Editing a nanobody against an archaeal ArsR family regulator

The binder covers a mostly helical surface of an ArsR family transcriptional regulator from a Candidatus Woesearchaeota archaeon. The surface runs from a helix near the N-terminus, across a short stretch in the middle of the chain, to the last helix and its tail. The binder is a nanobody of 125 residues. All structures and binding outcomes described here come from computed models of the two proteins together, and none is measured.

Target sequence: MSKISEEKITKIKEEILSVLYEKSPKALFTKNIADLVIRDITFTQKLLLELEKKNLVSQVSKNSKGQDYLARKRWKLNPKVYSTYQKLV

Starting nanobody: QVQLVESGGGLVQAGGSLRLSCAASGRTFEIALTGWFRQAPGKEREFVAAIISLGGKTYYADSVKGRFTISRDNAKNTVYLQMNSLKPEDTAVYYCAAIRPGSGTSLPASSFDYWGQGTQVTVSS

Predicted complex (target, then binder):
Amino acid sequence: MSKISEEKITKIKEEILSVLYEKSPKALFTKNIADLVIRDITFTQKLLLELEKKNLVSQVSKNSKGQDYLARKRWKLNPKVYSTYQKLV
Amino acid sequence: QVQLVESGGGLVQAGGSLRLSCAASGRTFEIALTGWFRQAPGKEREFVAAIISLGGKTYYADSVKGRFTISRDNAKNTVYLQMNSLKPEDTAVYYCAAIRPGSGTSLPASSFDYWGQGTQVTVSS
């Protein structure tokens, strides 16, 4: 599947988290994240799923009316993750 | 999964300077904040300084404000502690530590998930 080293994958994951932090609280579609980190959509989705498994990001599947919209996934940082970056008390 | 390695400790005269380095490796996306603690013989480990990996906000203990500067080189996954105007009271083992995203938002040592081995700083009078 991917021939990218673990070190480079780690840096791309950092970029994804950085992009989601900068755009918070707005959830981003997978395509938007892929464009911002300059990677293909399939690879970006794989990494987002890995970050979700580690509880760093969450999928947002509801439309503006609160209905599930599973055709395209949107992503945001988990609230506890966001607050960790925002400040220490 | 994350390893932290300190370097740059040593012996220095009072009034002198040292720069400590903390190199991170492994899953560095699991580092939200990197900080420094120090422990003098017979004393409790105390917070020195911290830097948040996104946005670069910094925090300092009152005892080091104005003398120490923490910074991060994102490309090298390395955090630095520049220590100026060193005093004999700064003599301690300095530890690098890191908080995972989603962990606590406070600075007690119990909130830190990863720890380095420590580097000795000795300030002679």

Residues are numbered sequentially along each chain, without an antibody numbering scheme. At the start, the binder's CDR1 loop lies mainly against the target's Thr10, Lys13, Glu14 and Lys54. CDR2 reaches the target's Ser18, Tyr21, Tyr85 and Leu88, while CDR3 follows its last helix past Val81 and Thr84. Every edit is in the binder. Each mutant is made from the best design so far, called the baseline, and its edits are kept only if it outperforms that design.

1. S106F puts an aromatic ring in place of CDR3 Ser106, which only grazes the target's Leu88. Predicted affinity falls. The mutant cannot be placed on the target with confidence, so the cause is uncertain, though a large ring may be hard to fit at this point in the loop.

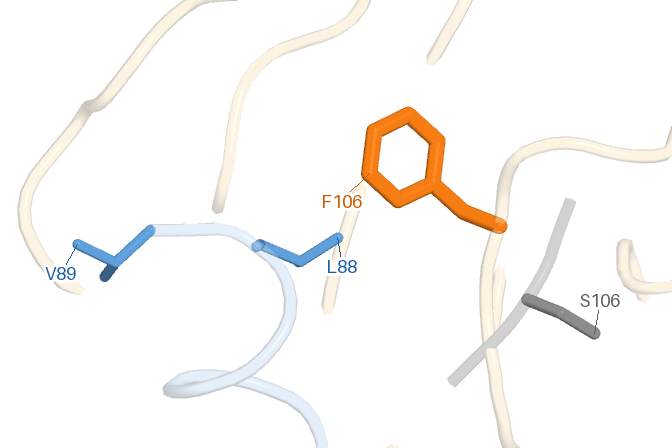
S106F is shown near Leu88 and Val89, with the old side chain in gray, the new one in orange and the target's residues in blue. These views use one predicted model apiece and draw its polar contacts as dashes; the description keeps to bonds found in a majority of the models.

2. P101D+L107W changes two CDR3 residues: Pro101, which rests against the target's Leu56, Val81 and Tyr85, and Leu107, which touches its Leu88. Predicted affinity is lower, and no reliable binding arrangement emerges. A carboxylate would probably be costly on the largely nonpolar patch under the proline, but the tryptophan could also be responsible.

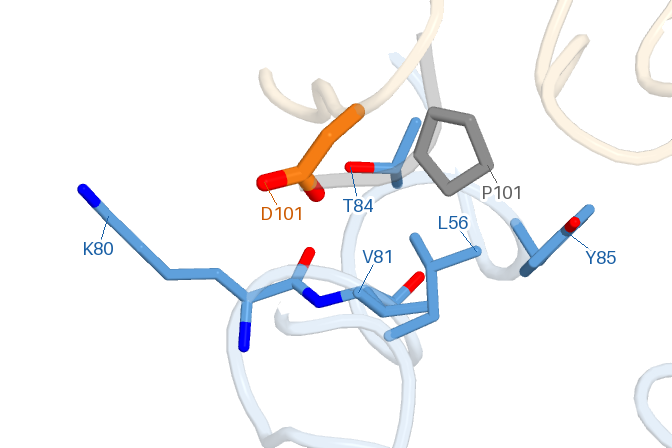
P101D, laid onto the earlier design's pose, is shown with the target's Leu56, Val81, Thr84 and Tyr85.

3. F29Y adds a hydroxyl to CDR1 Phe29. This ring sits among the target's Thr10, Lys13, Glu14, Leu51, Lys54 and Leu56, and the residue's backbone hydrogen-bonds to Glu14. Predicted affinity rises, and Tyr29 enters the baseline. The tyrosine has the same neighbors, although the backbone hydrogen bond disappears. A polar tip may suit a site that mixes leucines with charged residues, but no new contact accounts for the gain.

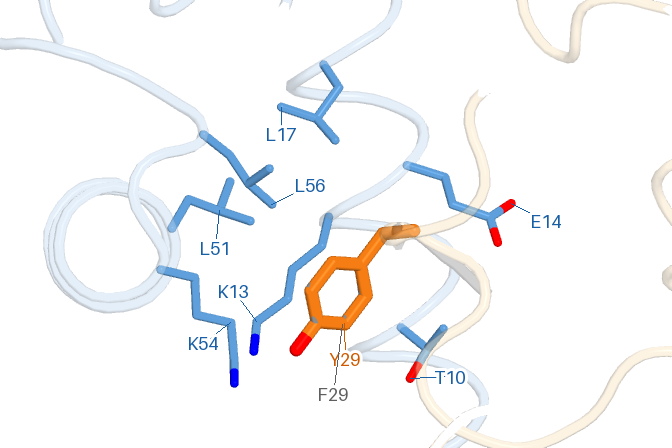
F29Y is shown among the target's Thr10, Lys13, Glu14, Leu17, Leu51, Lys54 and Leu56.

4. T28H replaces CDR1 Thr28, which hydrogen-bonds to the target's Glu14. The mutant has lower predicted affinity. The histidine leans against the target's Thr10 and Lys11 without making that bond, and the binder's Tyr29 now reaches the target's Leu17. The imidazole is bulkier than threonine and may disturb the way CDR1 sits on the helix.

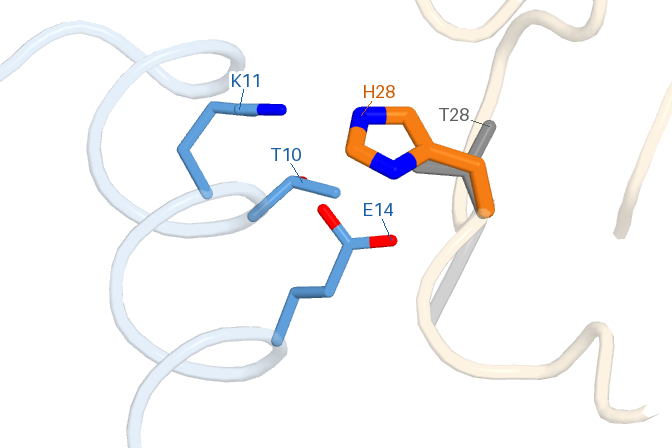
T28H is shown beside the target's Thr10, Lys11 and Glu14.

5. T105P replaces CDR3 Thr105, which lies against the target's Ser83. Predicted affinity is higher, so the proline is carried forward. It contacts the target's Thr84 and Leu88 and forms a backbone-to-backbone hydrogen bond with Val89. Elsewhere, the binder's framework Phe47 meets the target's Leu88, Ile52 meets Lys87, and the Ser103 backbone bonds to Thr84. Proline restricts backbone rotation and plausibly holds CDR3 in a shape that fits the target's tail.

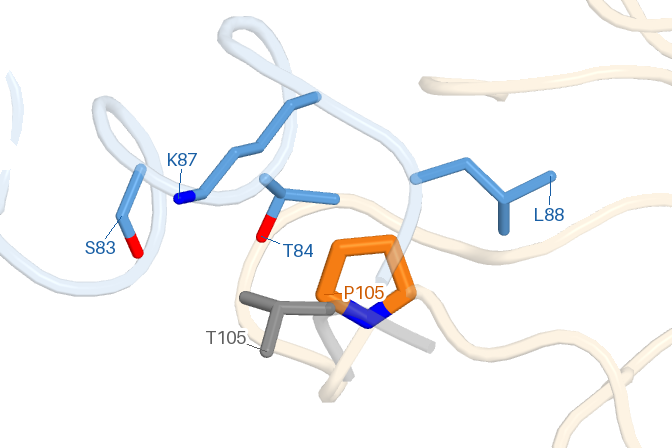
T105P is shown with the target's Ser83, Thr84, Lys87 and Leu88.

6. Y29V+I31Y alters two CDR1 positions. Tyr29 occupies the site between the target's Lys13, Glu14, Leu51 and Leu56, while Ile31 just brushes its Tyr85. Predicted affinity falls sharply, and the model finds no dependable placement. Valine would probably leave much of the ring's site empty, although the added bulk at position 31 may contribute.

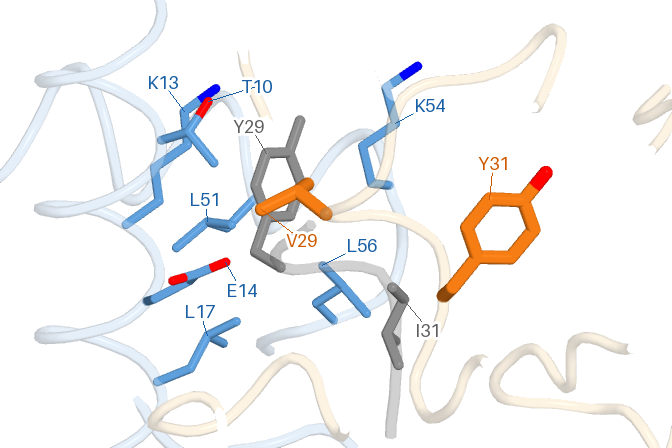
Y29V+I31Y is shown with target residues including Lys13, Glu14, Leu51, Lys54 and Leu56.

7. L107F enlarges CDR3 Leu107, a neighbor of the target's Leu88. Predicted affinity is much lower. The complex is too uncertain for its contacts to explain why. Both side chains are hydrophobic, so the difficulty may be one of shape within this particular baseline.

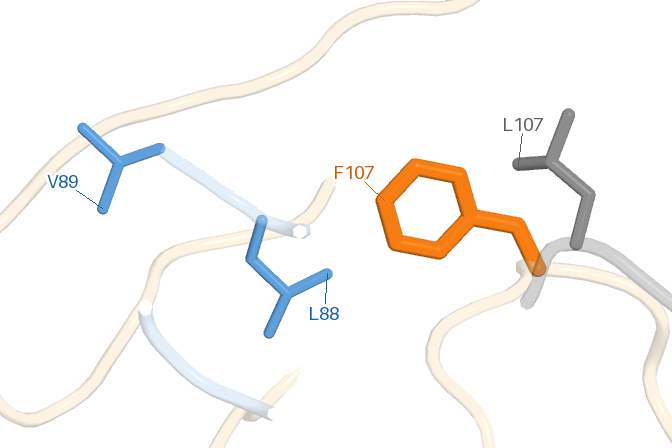
L107F is shown next to the target's Leu88 and Val89.

8. G104Q gives a side chain to CDR3 Gly104, which has no persistent contact with the target. Predicted affinity rises, and Gln104 joins the baseline. The glutamine makes no persistent contact either, so the interface offers no explanation. Replacing a flexible glycine may reduce the number of shapes the loop can take.

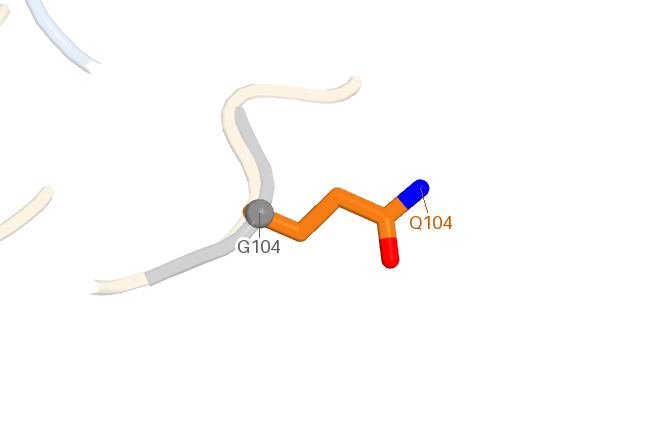
G104Q is shown with no target residue close enough to be drawn.

9. E30D+L33R shortens CDR1 Glu30, which forms a salt bridge with the target's Lys54, and puts a charge in place of Leu33, which touches its Leu88. There is a large fall in predicted affinity. Asp30 makes no lasting contact, presumably for lack of reach. Arg33 still meets the target's Leu88, but the binder's Phe47, Ile52 and Pro105 each lose a contact with the tail. The missing salt bridge and a charge beside a leucine are both plausible causes, and this mutant cannot separate them.

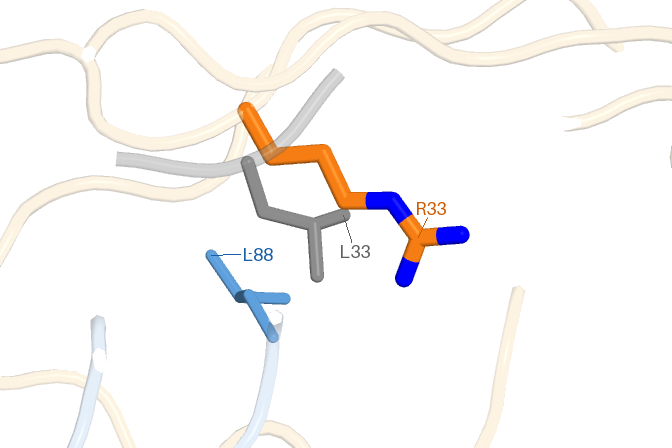
L33R is shown beside the target's Leu88.

10. A50D introduces a carboxylate at CDR2 Ala50, which lightly touches the target's Leu88. Predicted affinity drops steeply. The aspartate finds no steady partner, and the binder's Leu33 and Phe47 both lose the target's Leu88. The target's Lys87 trades contact with the binder's Tyr59 for Pro105. The charge probably disrupts the nonpolar cradle around the target's leucine, where it would have to shed water without compensation.

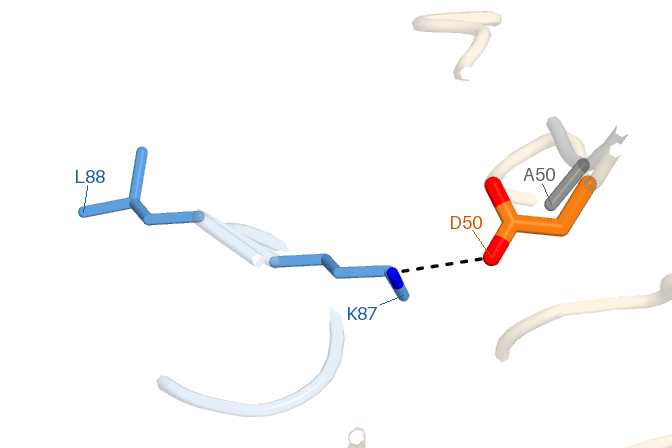
A50D is shown with the target's Lys87 and Leu88.

11. P105L replaces CDR3 Pro105, which contacts the target's Thr84 and Leu88 and bonds through its backbone to Val89. Predicted affinity is far lower. Leucine keeps all of these contacts, and the binder's Asn77 and Gln104 gain contacts with the target's Lys11 and Val89. However, the binder's Leu33 and Phe47 lose the target's Leu88, and Ala32 loses Thr84. Since proline outperforms both threonine and leucine, its value probably lies more in shaping the loop than in being hydrophobic.

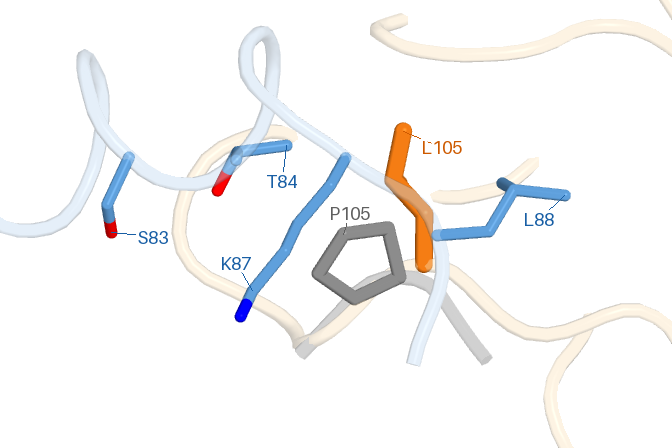
P105L is shown with the target's Ser83, Thr84, Lys87 and Leu88.

12. I31T makes CDR1 Ile31, at the fringe of the target's Tyr85, smaller and more polar. Predicted affinity falls. Thr31 has no regular contact with the target, and the binder's framework Asn77 loses its hydrogen bond to the target's Lys11. With so little direct contact at stake, the isoleucine may matter mainly by supporting CDR1.

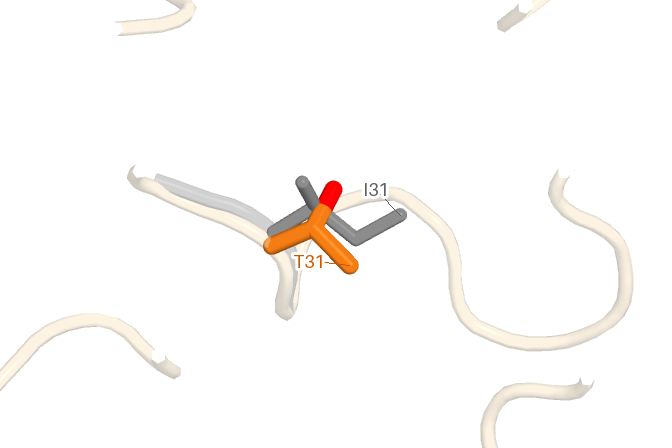
I31T is shown without target residues, none being near enough to draw.

13. T28H is tried on the present baseline, where Thr28 still hydrogen-bonds to the target's Glu14. Predicted affinity falls a long way. This time the histidine keeps the bond and also presses against Glu14, while its neighbors rearrange. The binder's Arg27 leaves the target's Lys54 for a salt bridge with Glu6, Tyr29 trades Lys54 for Leu17, Ile31 bonds through its backbone to Tyr85, and Ala32 loses Thr84. Histidine fares worse with or without the bond to Glu14, which points to a poorer fit of the whole loop.

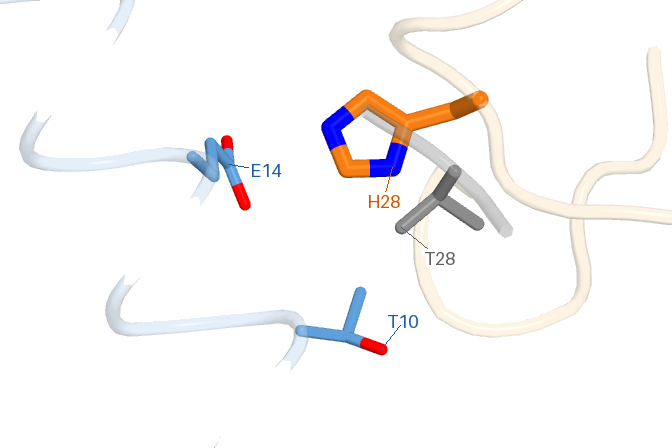
T28H is shown next to the target's Thr10 and Glu14.

14. I52F+L107F introduces two rings. CDR2 Ile52 touches the target's Tyr85 and Lys87, and CDR3 Leu107 touches its Leu88 and shares a backbone hydrogen bond with Val89. Predicted affinity is higher, and both edits pass into the baseline. Each phenylalanine keeps the old contacts, with Phe52 adding the target's Thr84 and Phe107 adding side-chain contact with Val89. The binder's Gln104 now meets the target's Val89 and hydrogen-bonds to the Lys87 backbone, although Ala32 loses Thr84 and Asn77 loses its bond to Lys11. L107F alone was harmful in mutant 7, so its effect seems to depend on its surroundings, which now include both Phe52 and Gln104.

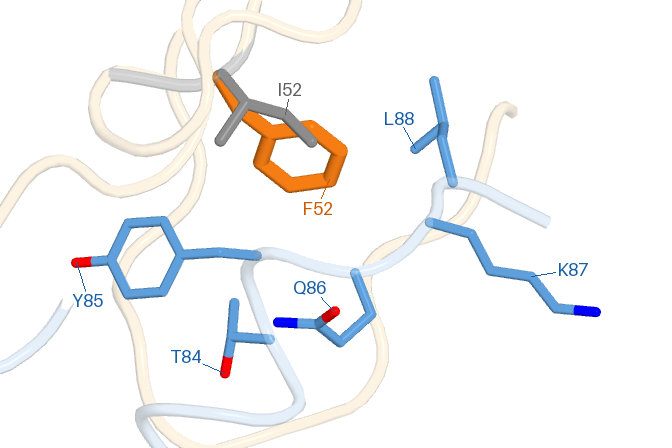
I52F is shown against the target's Thr84, Tyr85, Gln86, Lys87 and Leu88.

15. F107Y adds a hydroxyl to CDR3 Phe107, which lies against the target's Leu88 and Val89 and shares a backbone hydrogen bond with the latter. Predicted affinity is about the same, and the baseline keeps phenylalanine. Tyrosine retains both side-chain contacts but not the backbone bond. The ring appears to supply the contact, with the hydroxyl merely tolerated.

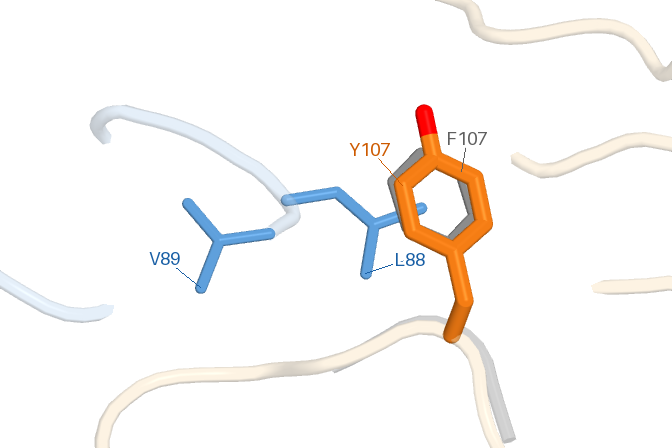
F107Y is shown beside the target's Leu88 and Val89.

16. L54W enlarges the binder's CDR2 Leu54, which nestles among the target's Ser18, Tyr21 and Tyr85. The mutant's predicted affinity is much lower. Tryptophan keeps these neighbors and also reaches the target's Leu17, while the binder's Tyr29 loses the target's Lys54. The indole may be too large for the space between the helices, shifting the binder enough to affect CDR1.

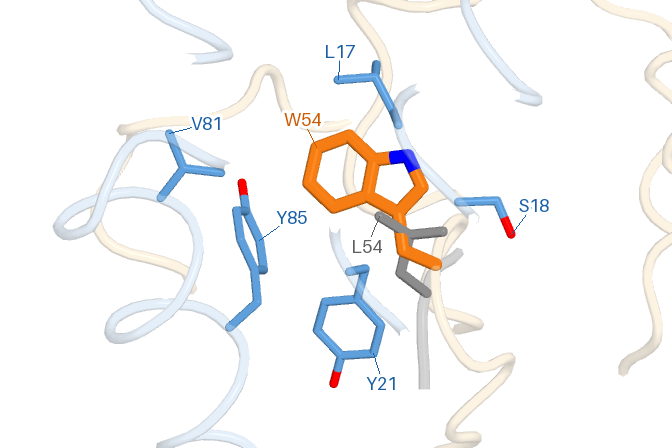
L54W is shown among the target's Leu17, Ser18, Tyr21, Val81 and Tyr85.

17. F52I returns isoleucine to the CDR2 position where Phe52 touches the target's Thr84, Tyr85 and Lys87. Predicted affinity falls. Ile52 does not reach Thr84, the binder's Gln104 loses its bond to the target's Lys87, and both Gln104 and Ser106 lose the target's Val89. The binder's Ala32 and Asn77 recover their earlier contacts. This single edit shows that Phe52 contributes when Phe107 is present, perhaps by helping to seat the target's tail against CDR3.

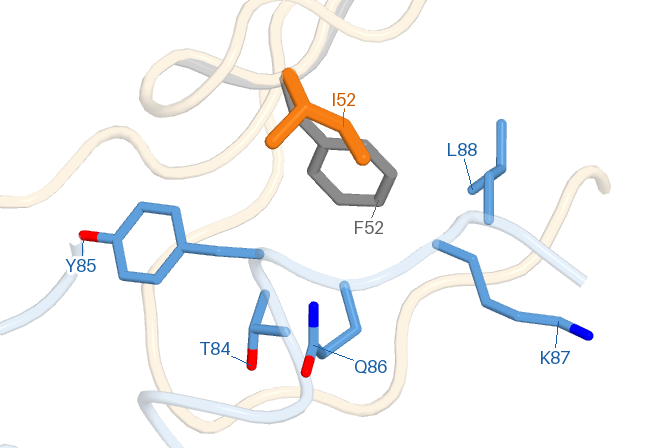
F52I is shown with the target's Thr84, Tyr85, Gln86, Lys87 and Leu88.

18. Y59L+F107L exchanges two rings for leucines. CDR2 Tyr59 contacts the target's Lys87 and Leu88 and hydrogen-bonds to the Leu88 backbone, while Phe107 engages its Leu88 and Val89. Predicted affinity is lower. Each leucine touches only the target's Leu88, and the hydrogen bonds at both positions are gone. The binder's Leu33 and Phe47 also lose that leucine and Gln104 loses its bond to the target's Lys87, though Ala32 regains Thr84. A looser hold on the tail is the likely cause, but neither edit can be singled out.

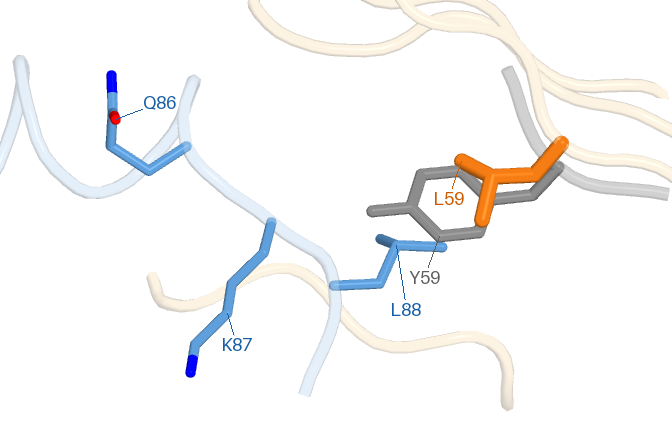
Y59L is shown near the target's Gln86, Lys87 and Leu88.

19. L54S+F107Y shrinks the binder's Leu54, which contacts the target's Ser18, Tyr21 and Tyr85, and adds a hydroxyl to Phe107, beside its Leu88 and Val89. Predicted affinity falls greatly, and the binder's position on the target becomes uncertain. Because F107Y alone made little difference, L54S is the probable cause. Serine would leave the two target tyrosines without a nonpolar partner of suitable size.

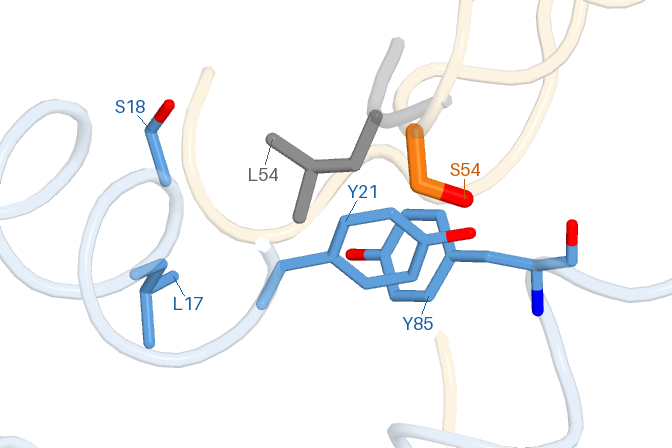
L54S, laid onto the earlier design's pose, is shown with the target's Leu17, Ser18, Tyr21 and Tyr85.

The best design overall is mutant 14, which carries F29Y+I52F+G104Q+T105P+L107F. Its predicted affinity is far higher than that of the starting nanobody, and its interface is modeled with confidence.

Final nanobody: QVQLVESGGGLVQAGGSLRLSCAASGRTYEIALTGWFRQAPGKEREFVAAIFSLGGKTYYADSVKGRFTISRDNAKNTVYLQMNSLKPEDTAVYYCAAIRPGSQPSFPASSFDYWGQGTQVTVSS

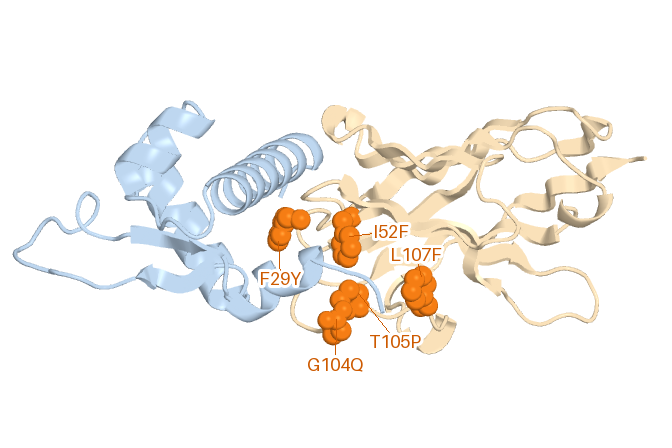
The final complex is shown with the target in pale blue, the binder in pale orange and the side chains that differ from the start as orange spheres.

On the target's first helix and the nearby Leu51, Lys54 and Leu56, the predictions favor an aromatic residue at binder position 29, with tyrosine ahead of phenylalanine. Around it they favor a small hydrogen-bonding threonine at 28 for the target's Glu14 and a nonpolar isoleucine at 31. The binder's Glu30 reaches the target's Lys54, and its Pro101 covers Leu56, Val81 and Tyr85, though neither was tested alone. Between the target's Ser18, Tyr21 and Tyr85, the preferred residue at binder position 54 is a medium-sized hydrophobic one, leucine.

At the target's C-terminal end, the predictions favor a nonpolar enclosure for Leu88, formed by the binder's Leu33, Phe47, Tyr59, Pro105 and Phe107, with a small, uncharged Ala50 alongside. Hydrogen bonds to the backbone of the target's last three residues accompany it. The binder does best with phenylalanine at 52 together with phenylalanine or tyrosine at 107, and with proline at 105 and glutamine at 104, which probably shape CDR3.

The predictions argue against placing charge beside the target's Leu88, adding bulk at binder positions 28, 54 or 106, and shrinking the side chain at 54 or, less certainly, 29. They also caution against judging an edit by its own contacts, since a residue can keep every neighbor while the fit around it deteriorates.